# Reading a nanobody's interface with a DUF971 protein

The starting design is a 115-residue nanobody modelled against a DUF971 domain-containing protein from Chloroflexota. Every structure here is computed, as is every verdict on whether a change helps, hurts or preserves binding.

Target sequence: MTTDQKQTPLDIAIDLKQSEVRIKWQDGHTSVYALDFLRKNCPCALCEEERKKAEATPMYVMSPDLANALGELDPSRPAEKVGQYALQFFWTDGHRSGIYTYAYLRQLG

Starting nanobody: QVQLQESGGGLVQPGGSLRLSCAASGSVSGIIETGWYRQPPGKQREWVATILLEGRLNYADSVKGRFAISRDNAKNTVYLQMNDLKPEDTAVYYCNAQTEYSSSWGQGTQVTVSS

This is the structural model for those sequences.
């Protein structure tokens, strides 16, 4: 895992009213992620497998969890930092296995 | 890349215990999480438990209090201690190791809980 200014967050804001996460990075870039976008791009092994199946097989029917993702976070505990390298989000659909590294988040936006 | 080898599966009676092992080799220094998944007969693969690089543990609700995940960094091995096993725990259990960019799956080990 490489650490550089493009992947080092200075500020992380979770805006439940606007349904988005905003990250200001050390290199001056600001990323804005819609919550439903983050949920549909969950990097956990199962969600990654679902996206790979959908890309490889046009007739594939995605699991209900990913197909119907609402992108809503638990308002009492929306997210936590994981070490110095990632965020874990706590979705109202019970999904919490995805660990979003800052490198991955920067790749997304 | 990371290669994973599961072991420890078998046939056990309800209420019994098993300990699964997942030995990792290859580019193991890039692993940020390792987890156990299972595929019951005729069903989709489902998440069971994960252990994160910094040591945080996460469990599916269906296994909390019965299963324990742990890691031996010297052996590059992650374990799943399964206690109070029930017939619904019958599945092929897979190990997955996630890096920043991708993940790797093991070949799976069969766990059968039947009387």
């Amino acid at each position: 895992m490489t650490t550089d200014q493009k992947q080092t967050p200075l500020d992380i804001a979770i805006d439940l009213k606007q349904s988005e996460v905003r990250i200001k990075w050390q290199d001056g870039h600001t990323s804005v992620y819609a919550l439903d976008f983050l949920r549909k791009n969950c990097p956990c092994a199962l969600c990654e497998e679902e996206r790979k199946k959908a890309e490889a097989t046009p007739m594939y029917v995605m699991s209900p969890d990913l197909a119907n993702a609402l992108g809503e976070l638990d308002p009492s505990r929306p997210a936590e930092k994981v070490g110095q390298y990632a965020l874990q989000f706590f979705w109202t659909d019970g999904h919490r296995s995805g660990i979003y590294t800052y490198a991955y988040l920067r790749q997304l936006g | 890349q990371v290669q994973l080898q599961e072991s420890g599966g078998g046939l056990v009676q309800p209420g019994g215990s098993l300990r699964l092992s997942c030995a990792a080799s290859g580019s193991v220094s890039g692993i940020i999480e390792t987890g156990w998944y299972r595929q019951p007969p005729g069903k989709q693969r489902e998440w069971v438990a994960t252990i994160l690089l910094e040591g945080r543990l996460n469990y599916a609700d269906s296994v909390k209090g019965r299963f324990a995940i742990s890691r031996d960094n010297a052996k590059n091995t992650v374990y799943l201690q399964m206690n109070d096993l029930k017939p619904e725990d019958t599945a092929v259990y897979y190990c997955n190791a996630q890096t920043e960019y991708s993940s790797s799956w093991g070949q799976g080990t069969q766990v059968t809980v039947s009387s």

Residues are numbered sequentially along each chain, without an antibody numbering scheme.

The nanobody's framework residues Tyr37, Arg45 and Trp105 gather around a target helix bearing Ala45, Leu46 and Glu49. From CDR3, Asn96 touches target Ala45, and Gln98 hydrogen-bonds to the backbone of target Pro43. CDR2 lies against the target's strands, where its Leu52, Leu53 and Glu54 cover a patch formed by Val82, Tyr85 and nearby Ile99, and its Arg56 pairs with target Glu80.

Each mutant is made from, and compared with, the best design so far: the baseline.

## N58D

With N58D introduced, the nanobody's predicted affinity rises. In CDR2, Asn58 only grazes target Gln88. Aspartate is about the same size but negatively charged, and it forms a salt bridge with target Arg96. That pairing seems to outweigh a few contacts lost elsewhere, and this mutant becomes the baseline.

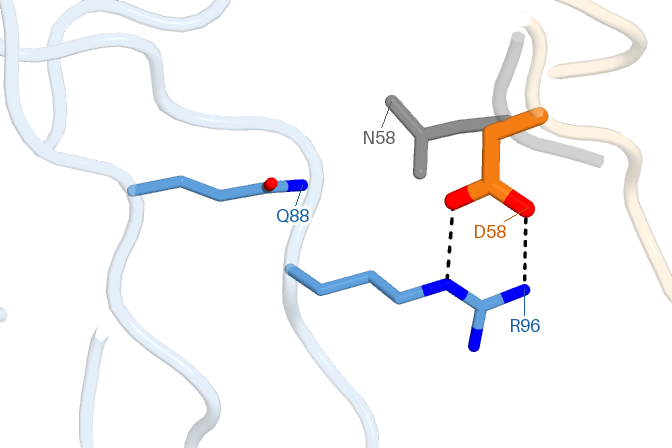
N58D near target Gln88 and Arg96, with the old side chain in gray, the new one in orange and target residues in blue. These views use one predicted model apiece and draw its polar contacts as dashes; some don't hold up in repeat predictions, and the text doesn't count them.

## L53M

Basically, L53M leaves predicted binding where it was. Leucine and methionine both rest against target Tyr85, so either hydrophobic side chain appears adequate at this CDR2 position. Nanobody Tyr101 also picks up target Gln107, to no clear benefit. Leu53 stays.

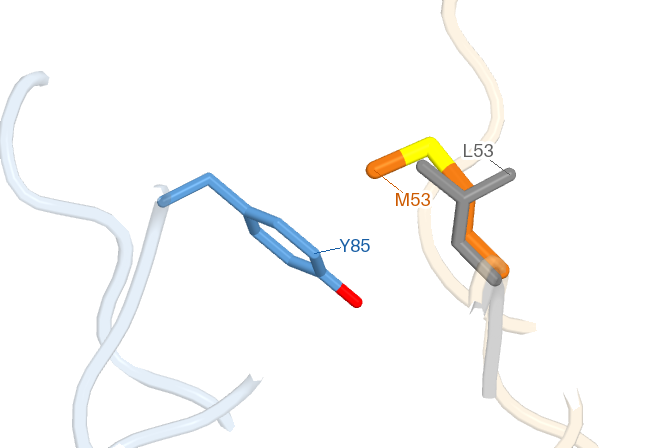
L53M beside target Tyr85.

## D58N, Q98K and S102A

Predicted binding, given D58N, Q98K and S102A, drops sharply. No dependable pose emerges, so there are no new contacts to read. The changes remove the charge that paired with target Arg96 and replace the CDR3 glutamine that bonded to target Pro43, while Ser102 had no stable contact to lose. The blame cannot be divided, and the baseline stands.

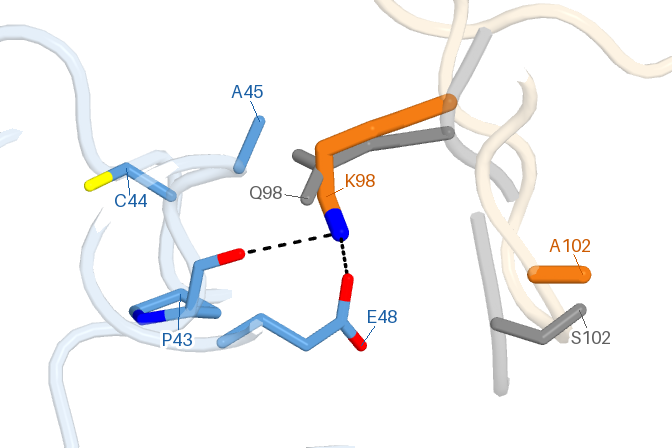
Q98K and S102A, with target Pro43, Cys44, Ala45 and Glu48.

## R56H and E100L

With R56H and E100L introduced, computed affinity falls steeply, and the placement of the nanobody becomes uncertain. In the baseline, CDR2's Arg56 forms a salt bridge with target Glu80, which a shorter, mostly neutral histidine is unlikely to keep. CDR3's Glu100 lay against target Thr101 and Ala103. Either replacement could be responsible, and neither is kept.

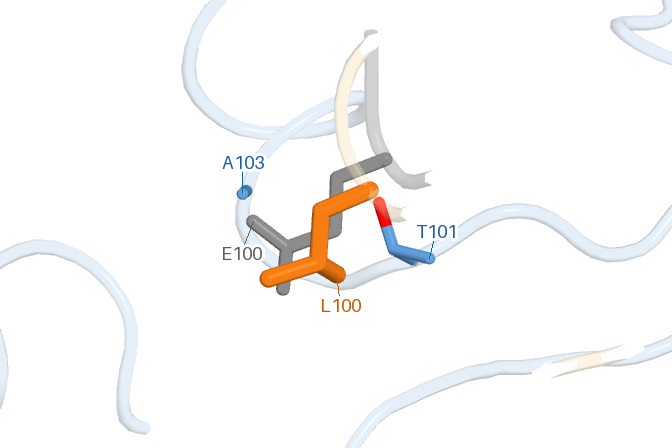
E100L near target Thr101 and Ala103.

## E54D and R56W

Together, E54D and R56W push predicted binding strongly upward. Trp56 gives up the salt bridge to target Glu80 and lies across target Val82, Gln88 and Ile99, a largely nonpolar surface that plausibly suits a broad ring. Asp54 keeps glutamate's hydrogen bond to target Tyr85 and also nestles against that residue.

Nearby, nanobody Leu52 replaces Leu53 against Tyr85, and Asp58 adds a hydrogen bond to Gln88, though CDR3's Gln98 loses its bond to target Pro43. The two changes share the credit and form the new baseline.

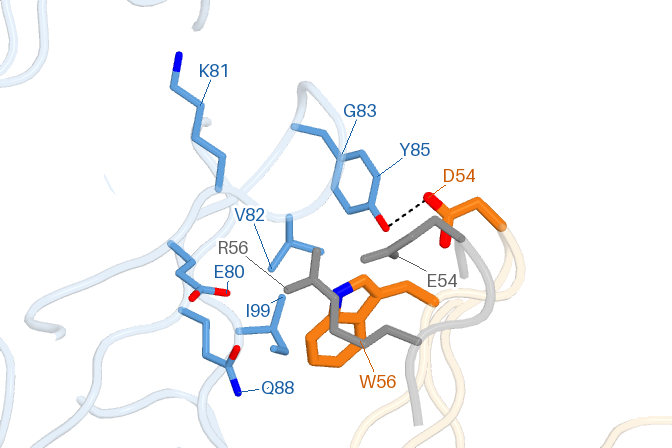
R56W and E54D among target Glu80, Val82, Tyr85, Gln88 and Ile99.

## D54M, D58L and Q98K

Modelled binding, given D54M, D58L and Q98K, drops a long way, and no reliable complex is found. Methionine and leucine cannot reproduce the aspartates' polar links to target Tyr85, Gln88 and Arg96, which is a likely cost. Nanobody Gln98 was only brushing the target, though lysine could bring problems of its own. All three are discarded.

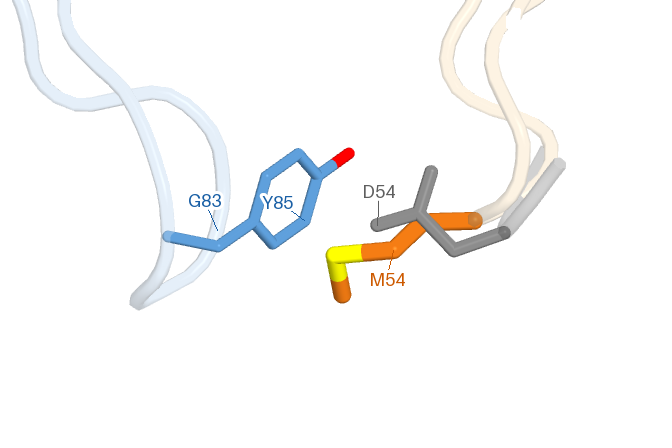
D54M laid onto the earlier design's pose, beside target Gly83 and Tyr85.

## L52N, Y59D and S103Y

With L52N, Y59D and S103Y introduced, expected affinity falls heavily, again without a trustworthy pose. In CDR2, a polar asparagine replaces the leucine against target Tyr85, and a charge appears at position 59, whose backbone bonded to target Arg96. In CDR3, a ring replaces a serine that had no lasting contact. The cause is unresolved, and the baseline holds.

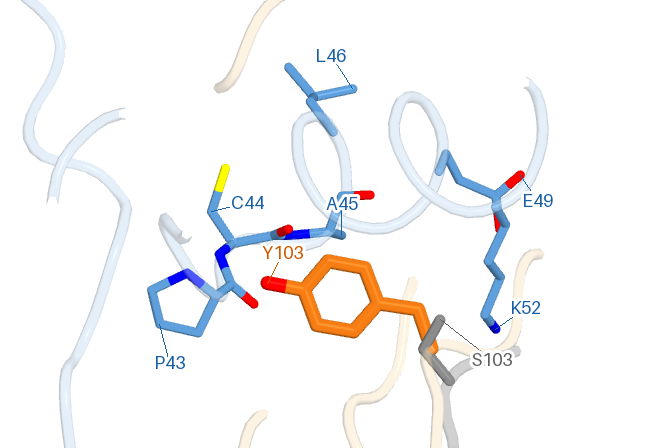
S103Y laid onto the earlier design's pose, near target Pro43, Cys44, Ala45 and Glu49.

## S103E

On its own, S103E pushes predicted binding far downward. Ser103 had no regular partner, yet glutamate here leaves the model unable to settle on a pose, so contacts cannot explain the result. One possibility is repulsion from nearby target Glu48 and Glu49. The change is dropped.

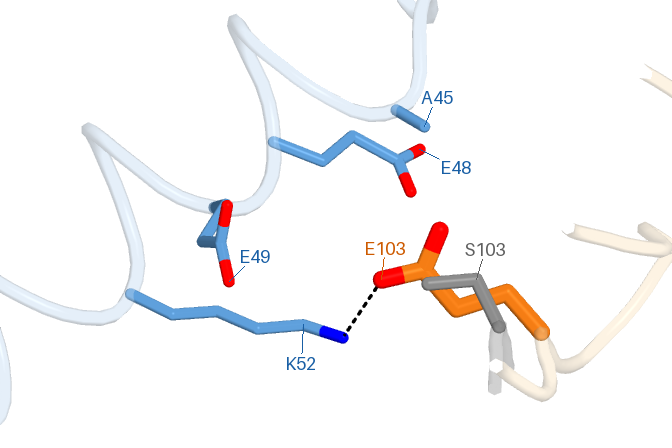
S103E near target Ala45, Glu48, Glu49 and Lys52.

## L57I, N96V and S103W

Computed binding, given L57I, N96V and S103W, rises. Where serine made no sustained contact, Trp103 covers target Cys44, Ala45 and Glu48 and hydrogen-bonds to the backbone of Pro43. Nanobody Val96 touches target Ala45 as asparagine did, now with a nonpolar side chain, and CDR2's position 57 stays clear of the target.

The tryptophan is the most visible difference, but it is not tested alone. All three changes enter the baseline.

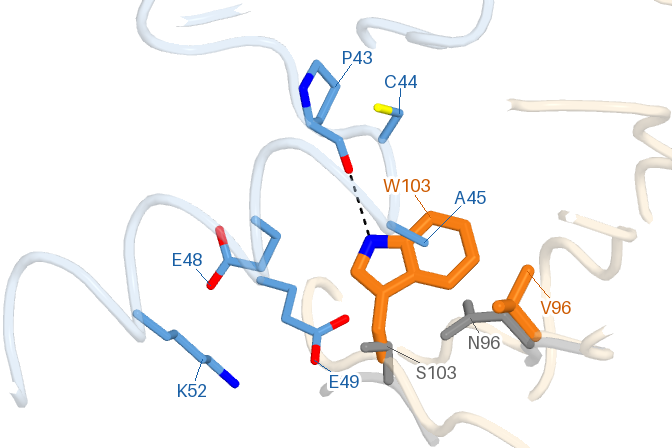
S103W and N96V near target Pro43, Cys44, Ala45 and Glu48.

## Y59A

With Y59A introduced, predicted affinity holds steady. This CDR2 position hydrogen-bonds to target Arg96 through its own backbone, which alanine does just as tyrosine did. The ring appears dispensable, but removing it gains nothing, so Tyr59 stays.

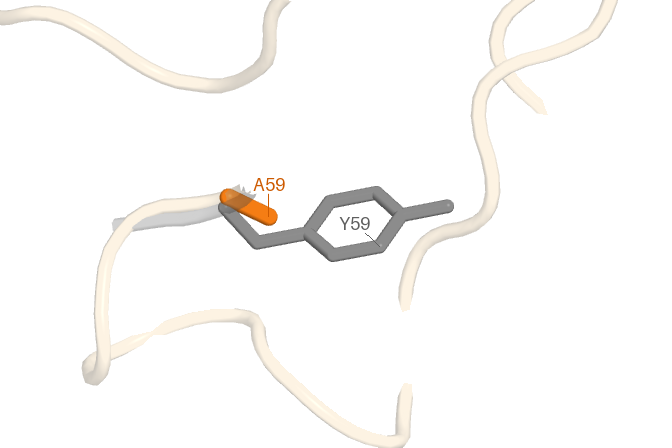
Y59A, with no target residue close enough to be drawn.

## D58N

Basically, D58N sends modelled binding steeply downward. Asn58 loses both the salt bridge to target Arg96 and the hydrogen bond to target Gln88, which it now merely skims. Farther off, nanobody Trp105 stops packing against target Glu49. Since this is a lone change between similarly sized side chains, it is good evidence that the negative charge matters. Asp58 is retained.

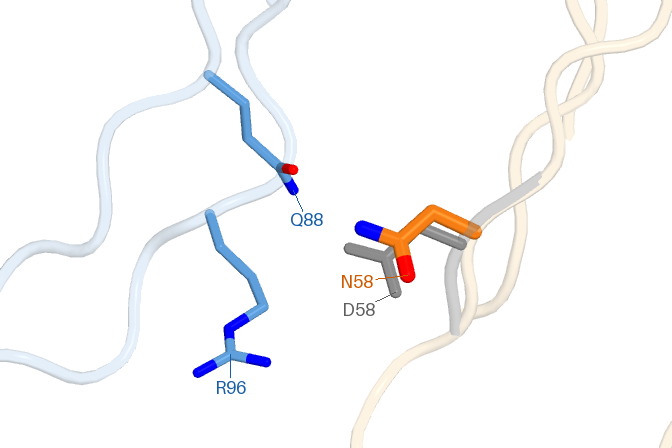
D58N beside target Gln88 and Arg96.

## Y59T

Predicted binding, given Y59T, stays level. Threonine preserves the backbone hydrogen bond to target Arg96, as alanine did, again suggesting that the main chain does the work here. The baseline is unchanged.

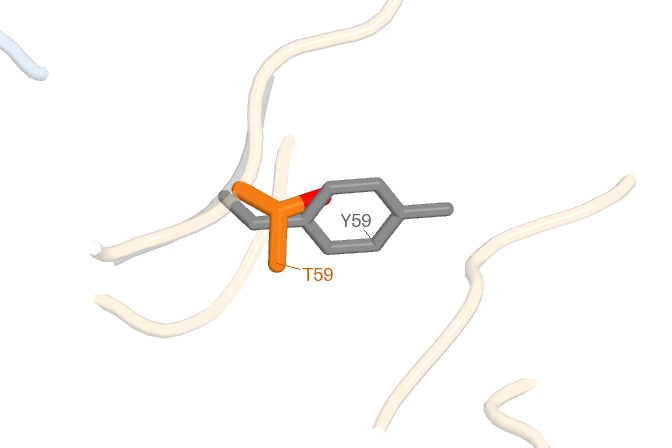
Y59T, with no target residue near enough to show.

## L52W, W56H and W103I

With L52W, W56H and W103I introduced, computed affinity falls markedly. His56 still touches target Val82 and hydrogen-bonds to Gln88, but no longer reaches Ile99. Ile103 keeps target Ala45 and Glu48 while losing Cys44 and the bond to Pro43, for which its side chain has no donor. Trp52 contacts target Val82 and Ile99 but leaves Tyr85.

New CDR2 contacts with target Gly83 and Tyr85 do not compensate, and nanobody Arg45 loses a salt bridge to target Glu49. Shrinking both tryptophans is a plausible cause, though crowding by Trp52 could contribute. None is kept.

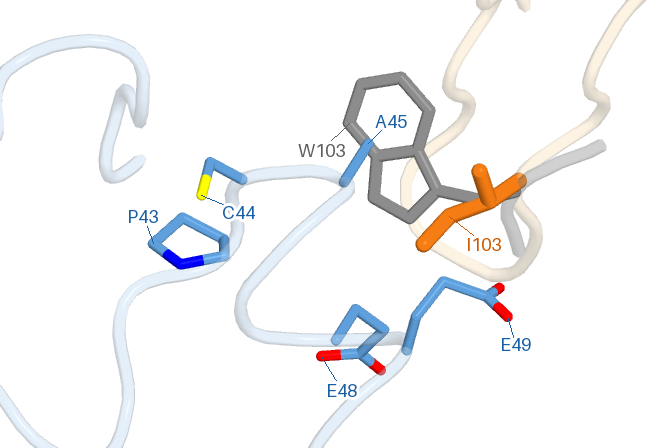
W103I near target Pro43, Cys44, Ala45, Glu48 and Glu49.

## Y101R

Y101R moves predicted binding essentially nowhere. Neither tyrosine nor arginine engages the target consistently from this CDR3 position, which probably explains the indifference. Tyr101 stays.

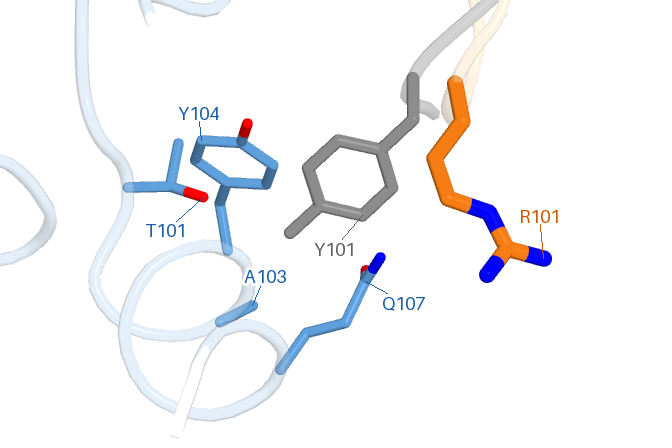
Y101R, with target Thr101, Ala103, Tyr104 and Gln107.

## D54I, D58E and Y101I

Expected binding, given D54I, D58E and Y101I, drops sharply. Glu58 keeps the negative charge but loses the salt bridge to target Arg96, instead leaning on Gln88 and sitting near the like-charged Glu80. Side-chain length therefore seems to matter too.

Ile54 touches target Val82 and Tyr85 without the hydrogen bond, and Ile101 finds no steady partner. Nanobody Trp56 also loses target Gln88 and Ile99, and Leu52 loses Tyr85. The damage cannot be pinned on one change, and the baseline stands.

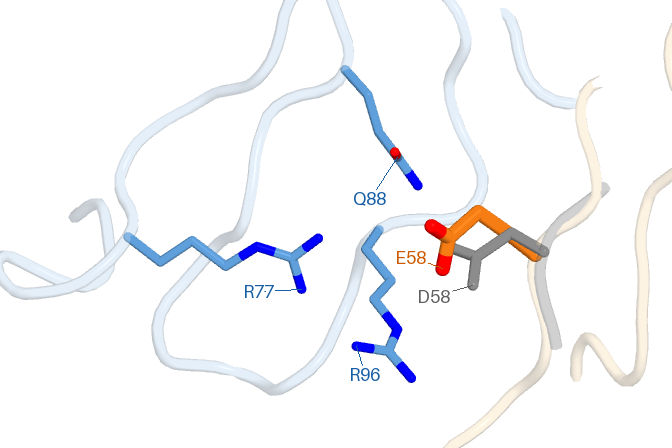
D58E among target Arg77, Gln88 and Arg96.

## D58F and Y101E

With D58F and Y101E introduced, predicted affinity falls. Phe58 trades aspartate's polar links for packing on target Val82, Gln88 and Ile99, while nanobody Trp56 loses the latter two and picks up Gly83. The rings seem to compete for one surface. Glu101, like tyrosine, stays off the target, making position 58 the likelier cause. Neither change is kept.

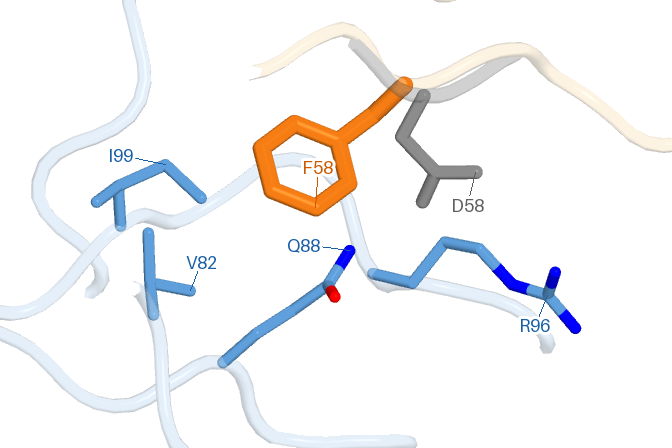
D58F among target Val82, Gln88, Arg96 and Ile99.

## What the target wants

The best design carries E54D, R56W, L57I, N58D, N96V and S103W. It is predicted to bind far better than the start, and its interface is modelled with confidence.

Final nanobody: QVQLQESGGGLVQPGGSLRLSCAASGSVSGIIETGWYRQPPGKQREWVATILLDGWIDYADSVKGRFAISRDNAKNTVYLQMNDLKPEDTAVYYCVAQTEYSWSWGQGTQVTVSS

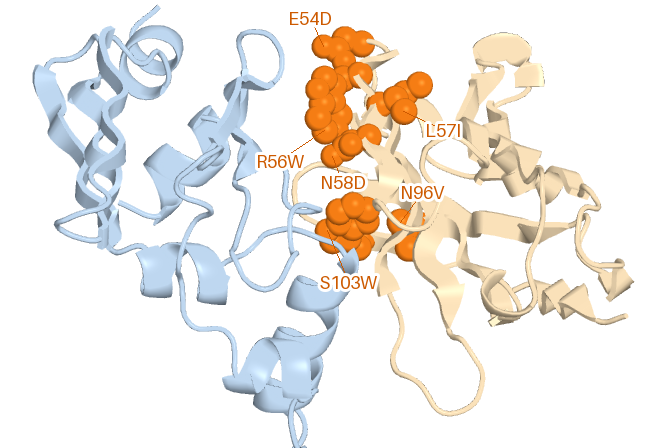
The final complex, with the target in pale blue, the nanobody in pale orange and side chains that differ from the start as orange spheres.

The best-supported preference in the predictions is aspartate at nanobody position 58, pairing with target Arg96 and Gln88. Framework Asp61 also pairs with that arginine in the final model.

The predictions also favor two large aromatic side chains, though each arrived alongside other changes: Trp56 over target Val82, Gln88 and Ile99, and Trp103 against target Pro43, Cys44, Ala45 and Glu48. Around target Tyr85, the favored design uses a hydrophobic Leu52 and a short, hydrogen-bonding Asp54. Its Tyr37, Arg45, Val96 and Trp105 hold the target helix, though the framework positions were never varied.

Nanobody positions 53, 59 and 101 tolerate the single changes tried, without gain. The predictions argue against neutralizing Asp58 or putting glutamate at 103 and, more tentatively, against lengthening Asp58, making position 54 hydrophobic or shrinking either added tryptophan.